Biochemist: Which surface of the target does this antibody Fv cover?

Structural biologist: A helical stretch, with neighbouring strands and loops, on a putative Se/S carrier protein-like domain from Bacillota. All structures and outcomes here are computed, with each substitution's effect inferred from modelling and never measured.

Biochemist: The target sequence is: MLHYLLMCRSLTYAQRASRALERIGITAIITKAPKSATGQGCSYCVKVSEKNLTRSIATLNTAGLGPTRIFLVLDDGSVQEVS

The starting Fv, numbered sequentially along each chain, is: VH: QVQLQESGPGLVKPSQTLSLTCTVSAYSGTGFYTWNWIRQHPGKGLEWIGYIEDDGTTEYNPSLKSRVTISRDTSKNQFSLKLSSVTAADTAVYYCARLSSLGPGASWGQGTTLTVSS VL: DIQMTQSPSSLSASVGDRVTITCRASQNVFAFLAWYQQKPGKVPKPLIYSASKLQSGVPSRFSGSGSGTDFTLTISSLQPEDVATYFCHQHIDLPLTFGAGTKLELK

Predicted starting complex, target first:
Amino acid sequence: MLHYLLMCRSLTYAQRASRALERIGITAIITKAPKSATGQGCSYCVKVSEKNLTRSIATLNTAGLGPTRIFLVLDDGSVQEVS
Amino acid sequence: QVQLQESGPGLVKPSQTLSLTCTVSAYSGTGFYTWNWIRQHPGKGLEWIGYIEDDGTTEYNPSLKSRVTISRDTSKNQFSLKLSSVTAADTAVYYCARLSSLGPGASWGQGTTLTVSS
Amino acid sequence: DIQMTQSPSSLSASVGDRVTITCRASQNVFAFLAWYQQKPGKVPKPLIYSASKLQSGVPSRFSGSGSGTDFTLTISSLQPEDVATYFCHQHIDLPLTFGAGTKLELK
């Protein structure tokens, strides 16, 4: 149940990132960034499963859509930044 | 626990295909792992060749991609490397390794030396 | 590709010395950095994962720190068995890449 949240520069970036990942078969759900991690309520993330992290980062970096911050969501629901 | 052991020829002639097999034993674990081939040229650092996932998904180093195939035989707990059209530049120690994105689960085989000689 | 640059390329130190080895990534690797120890003729042995977390069975004199692009491996009090080459490794982006290594010798 581990997953990562890939923080995007804007909602537009998150939409482009989600589309790019879906094209290669990676489920990529847009969600709001954790308030506790950002201090701001307006940031958007793309959620990816643990197994897909590396392929997601590689794809997004190639497309110029790489995340600004990465958060790990643990099985108990706790969130920690891995950036 | 998990143990990895490479097997294959020690010597291959130029233009031939190198074929190596990694046998995985005592595998027991949670989380996500990749099954990697990594090589080390004489007196140099480590170069990642590629990996295979439990579901068969592969990723290859772009520098080698046209010559590399990694495959898995789950019935034998093995995964394999084929590297075609070898040259002297492919002379190295070849390692198989289990790696994880989070974890203390990294485990390497003992390595096998490949020499490409004409 | 993310290039990993280690510094120094080699060093000599005495038993009991504090040793510091650095690794710099050409792009942000966040905390996805590992350290390995390799003795001559031996397989690389994992030391540190997630930049700062000690692998099981590794002596507590080893520690890692850093995030993003700048990382440090520290040996608090060098022992004779610590003579080896040390590599950093990033595993967030493809291709996966390693530092060229730092060769540690006794004086």

Residues labelled heavy or light are the antibody's; the rest are the target's. What do heavy S101T, light I92M and light L96T do?

Structural biologist: That variant is expected to be a much weaker binder, with no reliable pose. Originally, light Ile92 rests on Leu53 and Ile57, heavy Ser101 grazes Tyr4 and Glu50, and light Leu96 brushes Thr54. Disturbing the hydrophobic contact may matter, but the three effects cannot be separated.

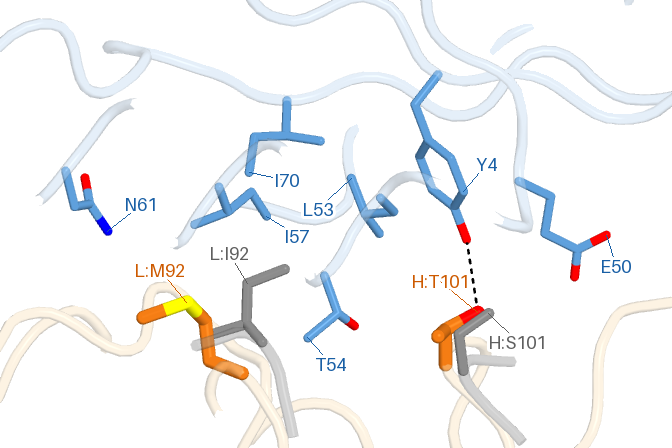
Light I92M and heavy S101T near Tyr4, Glu50, Leu53 and Ile57, with old side chains gray, new ones orange and target residues blue. Here and below, any dashes link polar atoms that lie close in one sampled model; the discussion ignores those that don't recur across predictions.

Biochemist: What about heavy F32D, heavy T57I and light L96F?

Structural biologist: Computed binding goes up, and this becomes the current lead. Light Phe96 packs against Thr54, which leucine hardly reached, and heavy Ile57 keeps threonine's contact with Arg55. Heavy Asp32 still touches Lys51 but puts negative charge beside Glu50, where phenylalanine packed. The fuller contact at Thr54 may outweigh that repulsion.

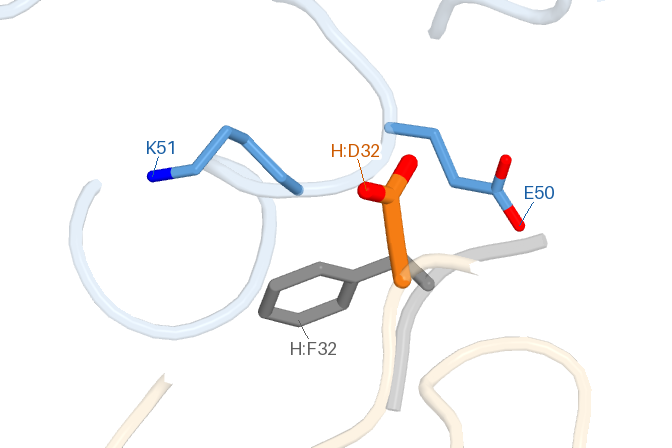
Heavy F32D beside Glu50 and Lys51.

Biochemist: On that lead, heavy E59D with light F96V?

Structural biologist: It is a poorer predicted binder. Heavy Glu59 formed a salt bridge with Arg55 and light Phe96 lay against Thr54; neither shorter replacement holds a steady contact. A new hydrogen bond from light His91's backbone to Thr54 apparently cannot compensate.

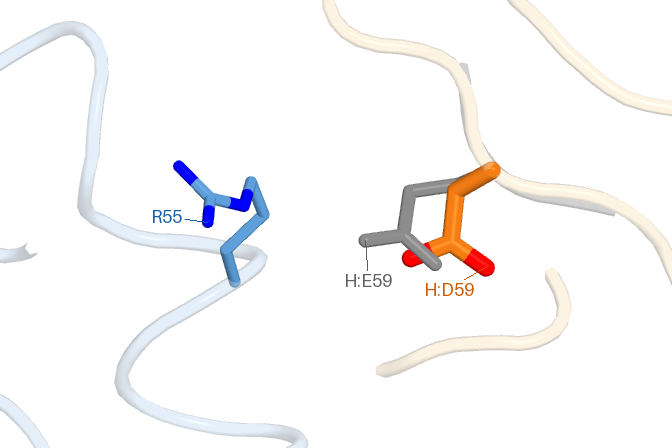
Heavy E59D with Arg55.

Biochemist: And heavy D32K with light F30I?

Structural biologist: Computed binding goes down sharply, and the antibody docks differently. Light Phe30 covered Pro67, Arg69 and Ile70, whereas isoleucine lands on Leu11. Heavy Lys32 ends up at Glu22, away from Glu50 and Lys51. Losing the ring's broad surface may help unseat the original pose.

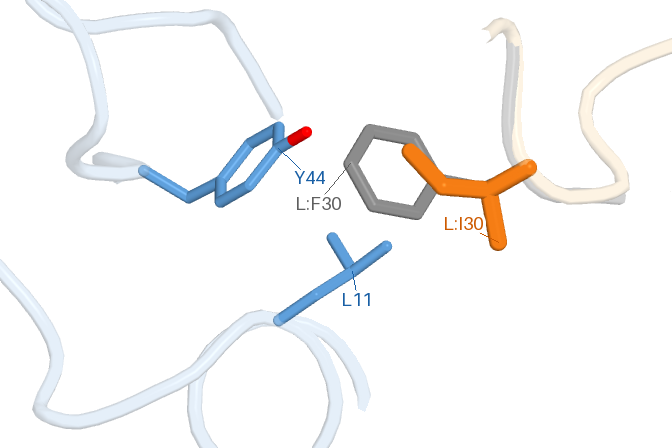
Light F30I with Leu11 and Tyr44, the two designs superimposed.

Biochemist: How do heavy D32L and I57P fare?

Structural biologist: The pair is expected to give a weaker binder. Heavy Leu32 removes the like charge but only skims Glu50 and gives up Lys51, while heavy Pro57 loses Arg55. Relieving repulsion seems insufficient when packing goes too.

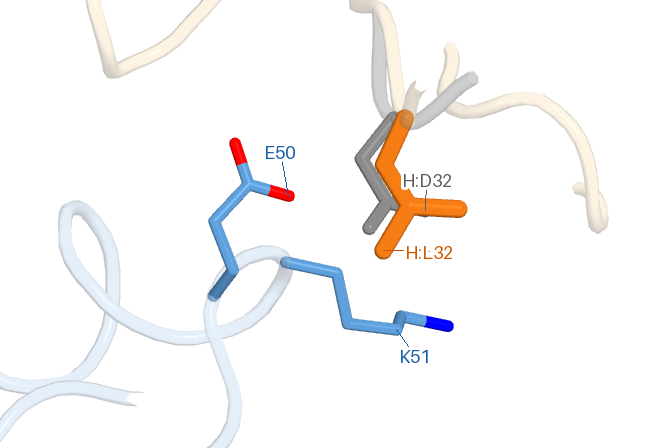
Heavy D32L near Glu50 and Lys51.

Biochemist: Take heavy L102Y with light F32M.

Structural biologist: That is a far poorer predicted binder, and its placement is uncertain. In the current lead, heavy Leu102 touches Leu72, and light Phe32 spans Tyr4, Leu53 and Val82. Flexible methionine may fill that hydrophobic patch less well, or tyrosine may crowd Leu72.

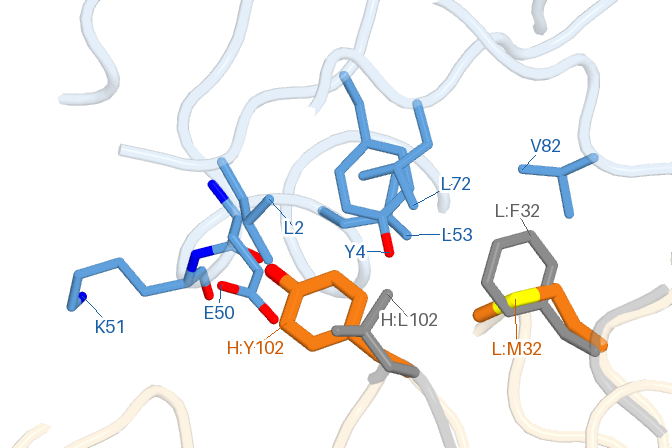
Heavy L102Y and light F32M with Tyr4, Leu53, Leu72 and Val82, the two designs superimposed.

Biochemist: What happens with light F30Y and F96Y?

Structural biologist: Computed binding goes down. Light Tyr30 hydrogen-bonds to Pro67's backbone, keeps Ile70 and reaches Ser83, but loses Arg69. Light Tyr96 stays on Thr54. Elsewhere, light Ala31 gains a backbone hydrogen bond with Val82, and light Ser67 leaves Ser83. These contacts don't clearly explain the decline, though partly burying hydroxyls can be costly.

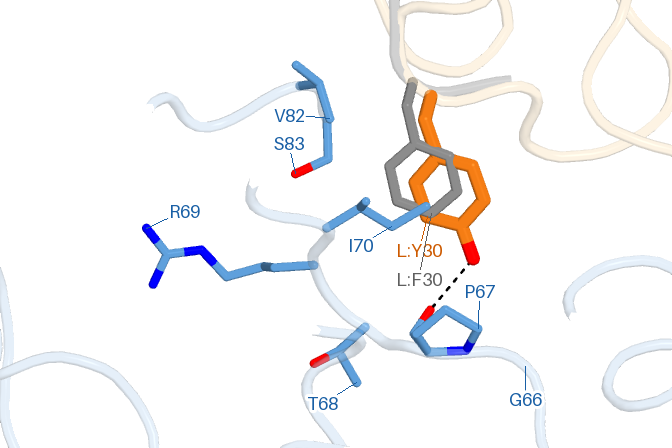
Light F30Y among Pro67, Arg69, Ile70 and Ser83.

Biochemist: And light A31Y with H91Q?

Structural biologist: A much weaker binder is expected, with no dependable pose. Light Ala31 sits against Val82 and Ser83, possibly leaving no room for a ring. Light His91 only brushes Thr54, but might support its own loop.

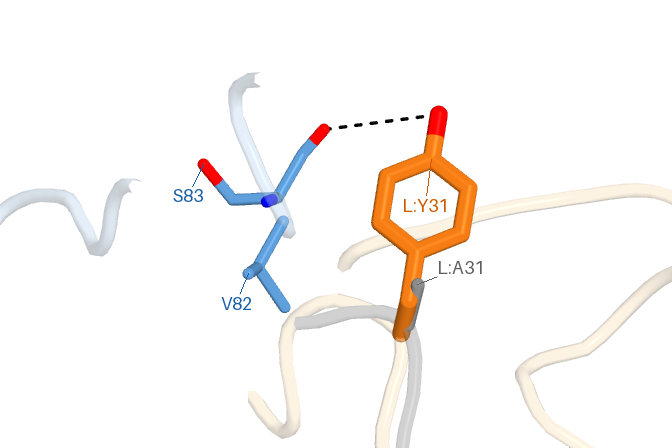
Light A31Y beside Val82 and Ser83.

Biochemist: What of heavy Y51P, light F30L and light F96Y?

Structural biologist: Computed binding goes down steeply, leaving the docking unresolved. Heavy Tyr51 just grazed Thr54 and Arg55, but proline could distort the backbone there. The variant also alters the rings covering Pro67 and Thr54, so several causes are plausible.

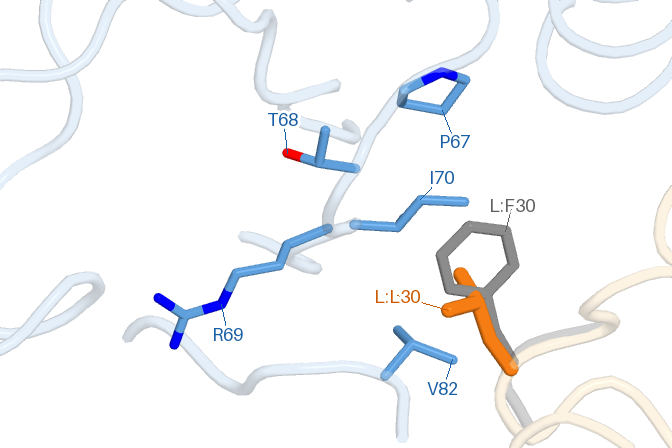
Light F30L with Pro67, Arg69 and Ile70, the two designs superimposed.

Biochemist: Suppose light F30L comes with light D93E instead?

Structural biologist: This too is a much poorer predicted binder, without a trustworthy pose. Light Asp93 hydrogen-bonds to Asn61, a geometry the longer glutamate may miss. Every variant replacing light Phe30 has fallen behind, though always with other substitutions aboard.

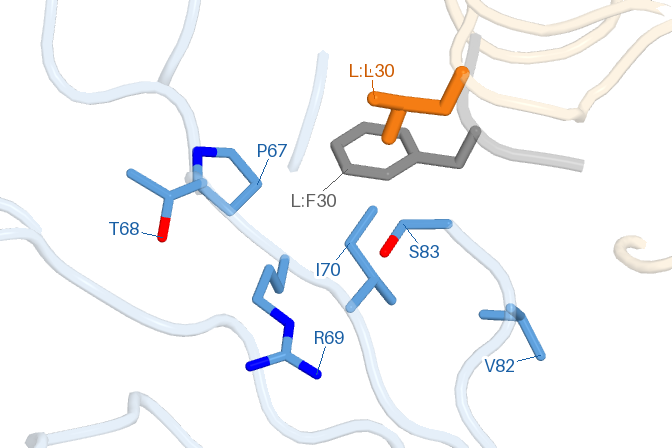
Light F30L near Pro67, Arg69, Ile70 and Val82.

Biochemist: How about light I92D and D93F?

Structural biologist: The variant is expected to be a far weaker binder, and no pose is convincing. Aspartate would put charge where isoleucine met hydrophobic Leu53 and Ile57, and phenylalanine's side chain cannot hydrogen-bond to Asn61. Both look chemically mismatched.

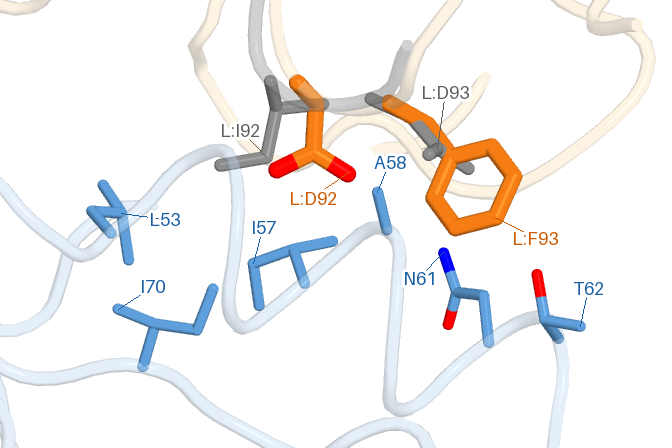
Light I92D and D93F with Leu53, Ile57 and Asn61, the two designs superimposed.

Biochemist: What follows from heavy I57D, E59Y and L102I?

Structural biologist: Computed binding goes down a long way. Heavy Asp57 trades Arg55 for a salt bridge with Lys51, heavy Tyr59 touches Arg55 without glutamate's charge pairing, and heavy Ile102 keeps Leu72. Despite gains around Val82 and Ser83, heavy Asp32 loses Lys51 and light Leu94 loses Ala58. The new salt bridge seems a poor exchange.

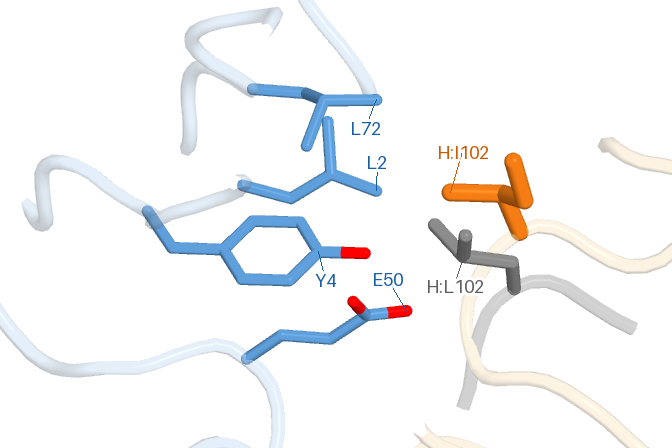
Heavy L102I near Leu2, Tyr4 and Leu72.

Biochemist: And heavy I57Q with light L94T?

Structural biologist: They make a far poorer predicted binder that cannot be placed reliably. Heavy Ile57 leaned on Arg55, and light Leu94 on Thr54 and Ala58. Both replacements are more polar, perhaps weakening packing along this helix.

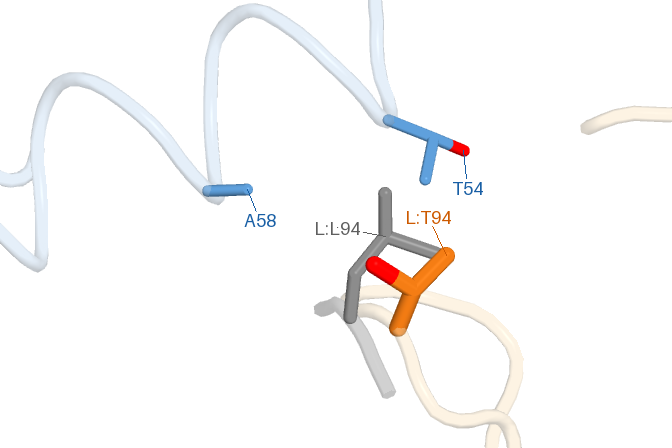
Light L94T beside Thr54 and Ala58.

Biochemist: What about heavy D32F with Y33V?

Structural biologist: It is expected to be a stronger binder, and becomes the current lead. The restored heavy Phe32 packs on both Glu50 and Lys51, without aspartate's like charge, and heavy Ser101 now packs on Glu50. Heavy position 33 makes no steady contact either way, though valine could contribute by reshaping the loop.

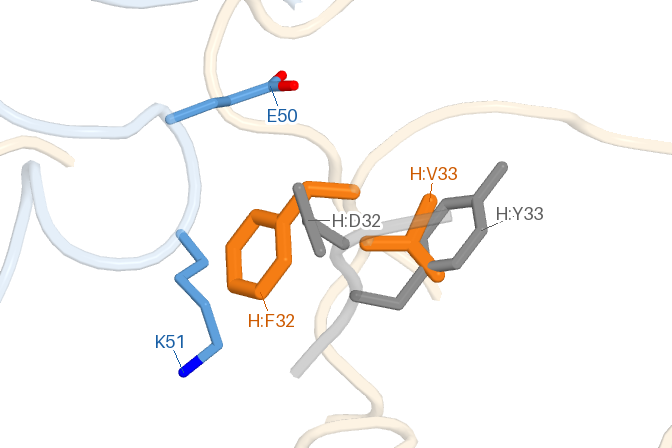
Heavy D32F and Y33V with Glu50 and Lys51.

Biochemist: From there, heavy S101R with light S50Y?

Structural biologist: Computed binding goes down heavily, and the pose becomes doubtful. Heavy Ser101 hydrogen-bonds to Tyr4 and Glu50; arginine may be too large there, despite complementing Glu50's charge. Light Ser50 had no steady contact, but tyrosine's bulk could also interfere.

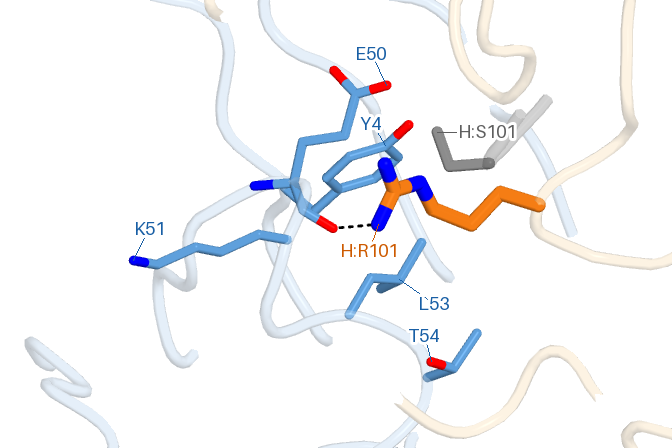
Heavy S101R among Tyr4, Glu50 and Leu53.

Biochemist: And heavy A106P with light K53R?

Structural biologist: This is a better predicted binder, so both are kept. Heavy position 106 has no steady target contact before or after, and light Arg53 skims Gln80 as lysine did. Heavy Glu53 gains a salt bridge with Arg55. Any benefit looks indirect, perhaps from proline stiffening its loop.

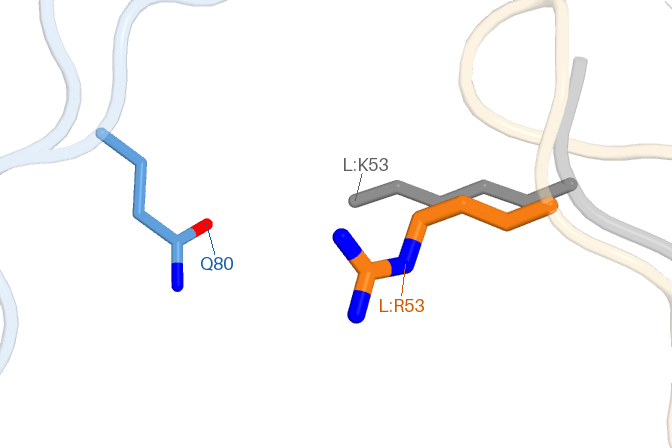
Light K53R near Gln80.

Biochemist: Which design comes out best overall?

Structural biologist: That last variant, a far better predicted binder than the start, with a confidently modelled interface. It carries heavy Y33V, T57I and A106P, plus light K53R and L96F.

Its sequence is: VH: QVQLQESGPGLVKPSQTLSLTCTVSAYSGTGFVTWNWIRQHPGKGLEWIGYIEDDGITEYNPSLKSRVTISRDTSKNQFSLKLSSVTAADTAVYYCARLSSLGPGPSWGQGTTLTVSS VL: DIQMTQSPSSLSASVGDRVTITCRASQNVFAFLAWYQQKPGKVPKPLIYSASRLQSGVPSRFSGSGSGTDFTLTISSLQPEDVATYFCHQHIDLPFTFGAGTKLELK

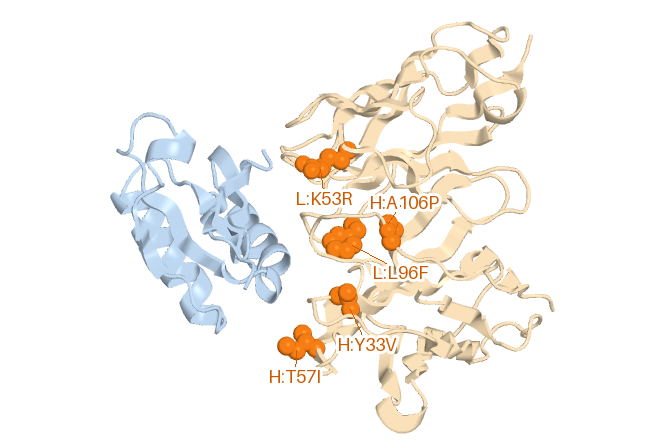
The final complex, target pale blue and binder pale orange, with side chains that differ from the start as orange spheres.

Biochemist: So what does this target want from a binder?

Structural biologist: The predictions favor phenylalanines at light 30 over Pro67, Arg69 and Ile70, light 32 over Tyr4, Leu53 and Val82, light 96 on Thr54, and heavy 32 across Glu50 and Lys51. Aliphatic light Ile92, light Leu94 and heavy Leu102 add packing on Ile57, Thr54 and Leu72, respectively.

They also favor acidic heavy Glu53, Asp55 and Glu59 facing Lys51 and Arg55, light Asp93 hydrogen-bonding to Asn61, and small residues at heavy 101 and light 31. They argue against enlarging those small residues, shrinking the rings or giving them hydroxyls, and putting polar groups on the hydrophobic contacts. Since substitutions always came in groups, each single-position preference remains an inference.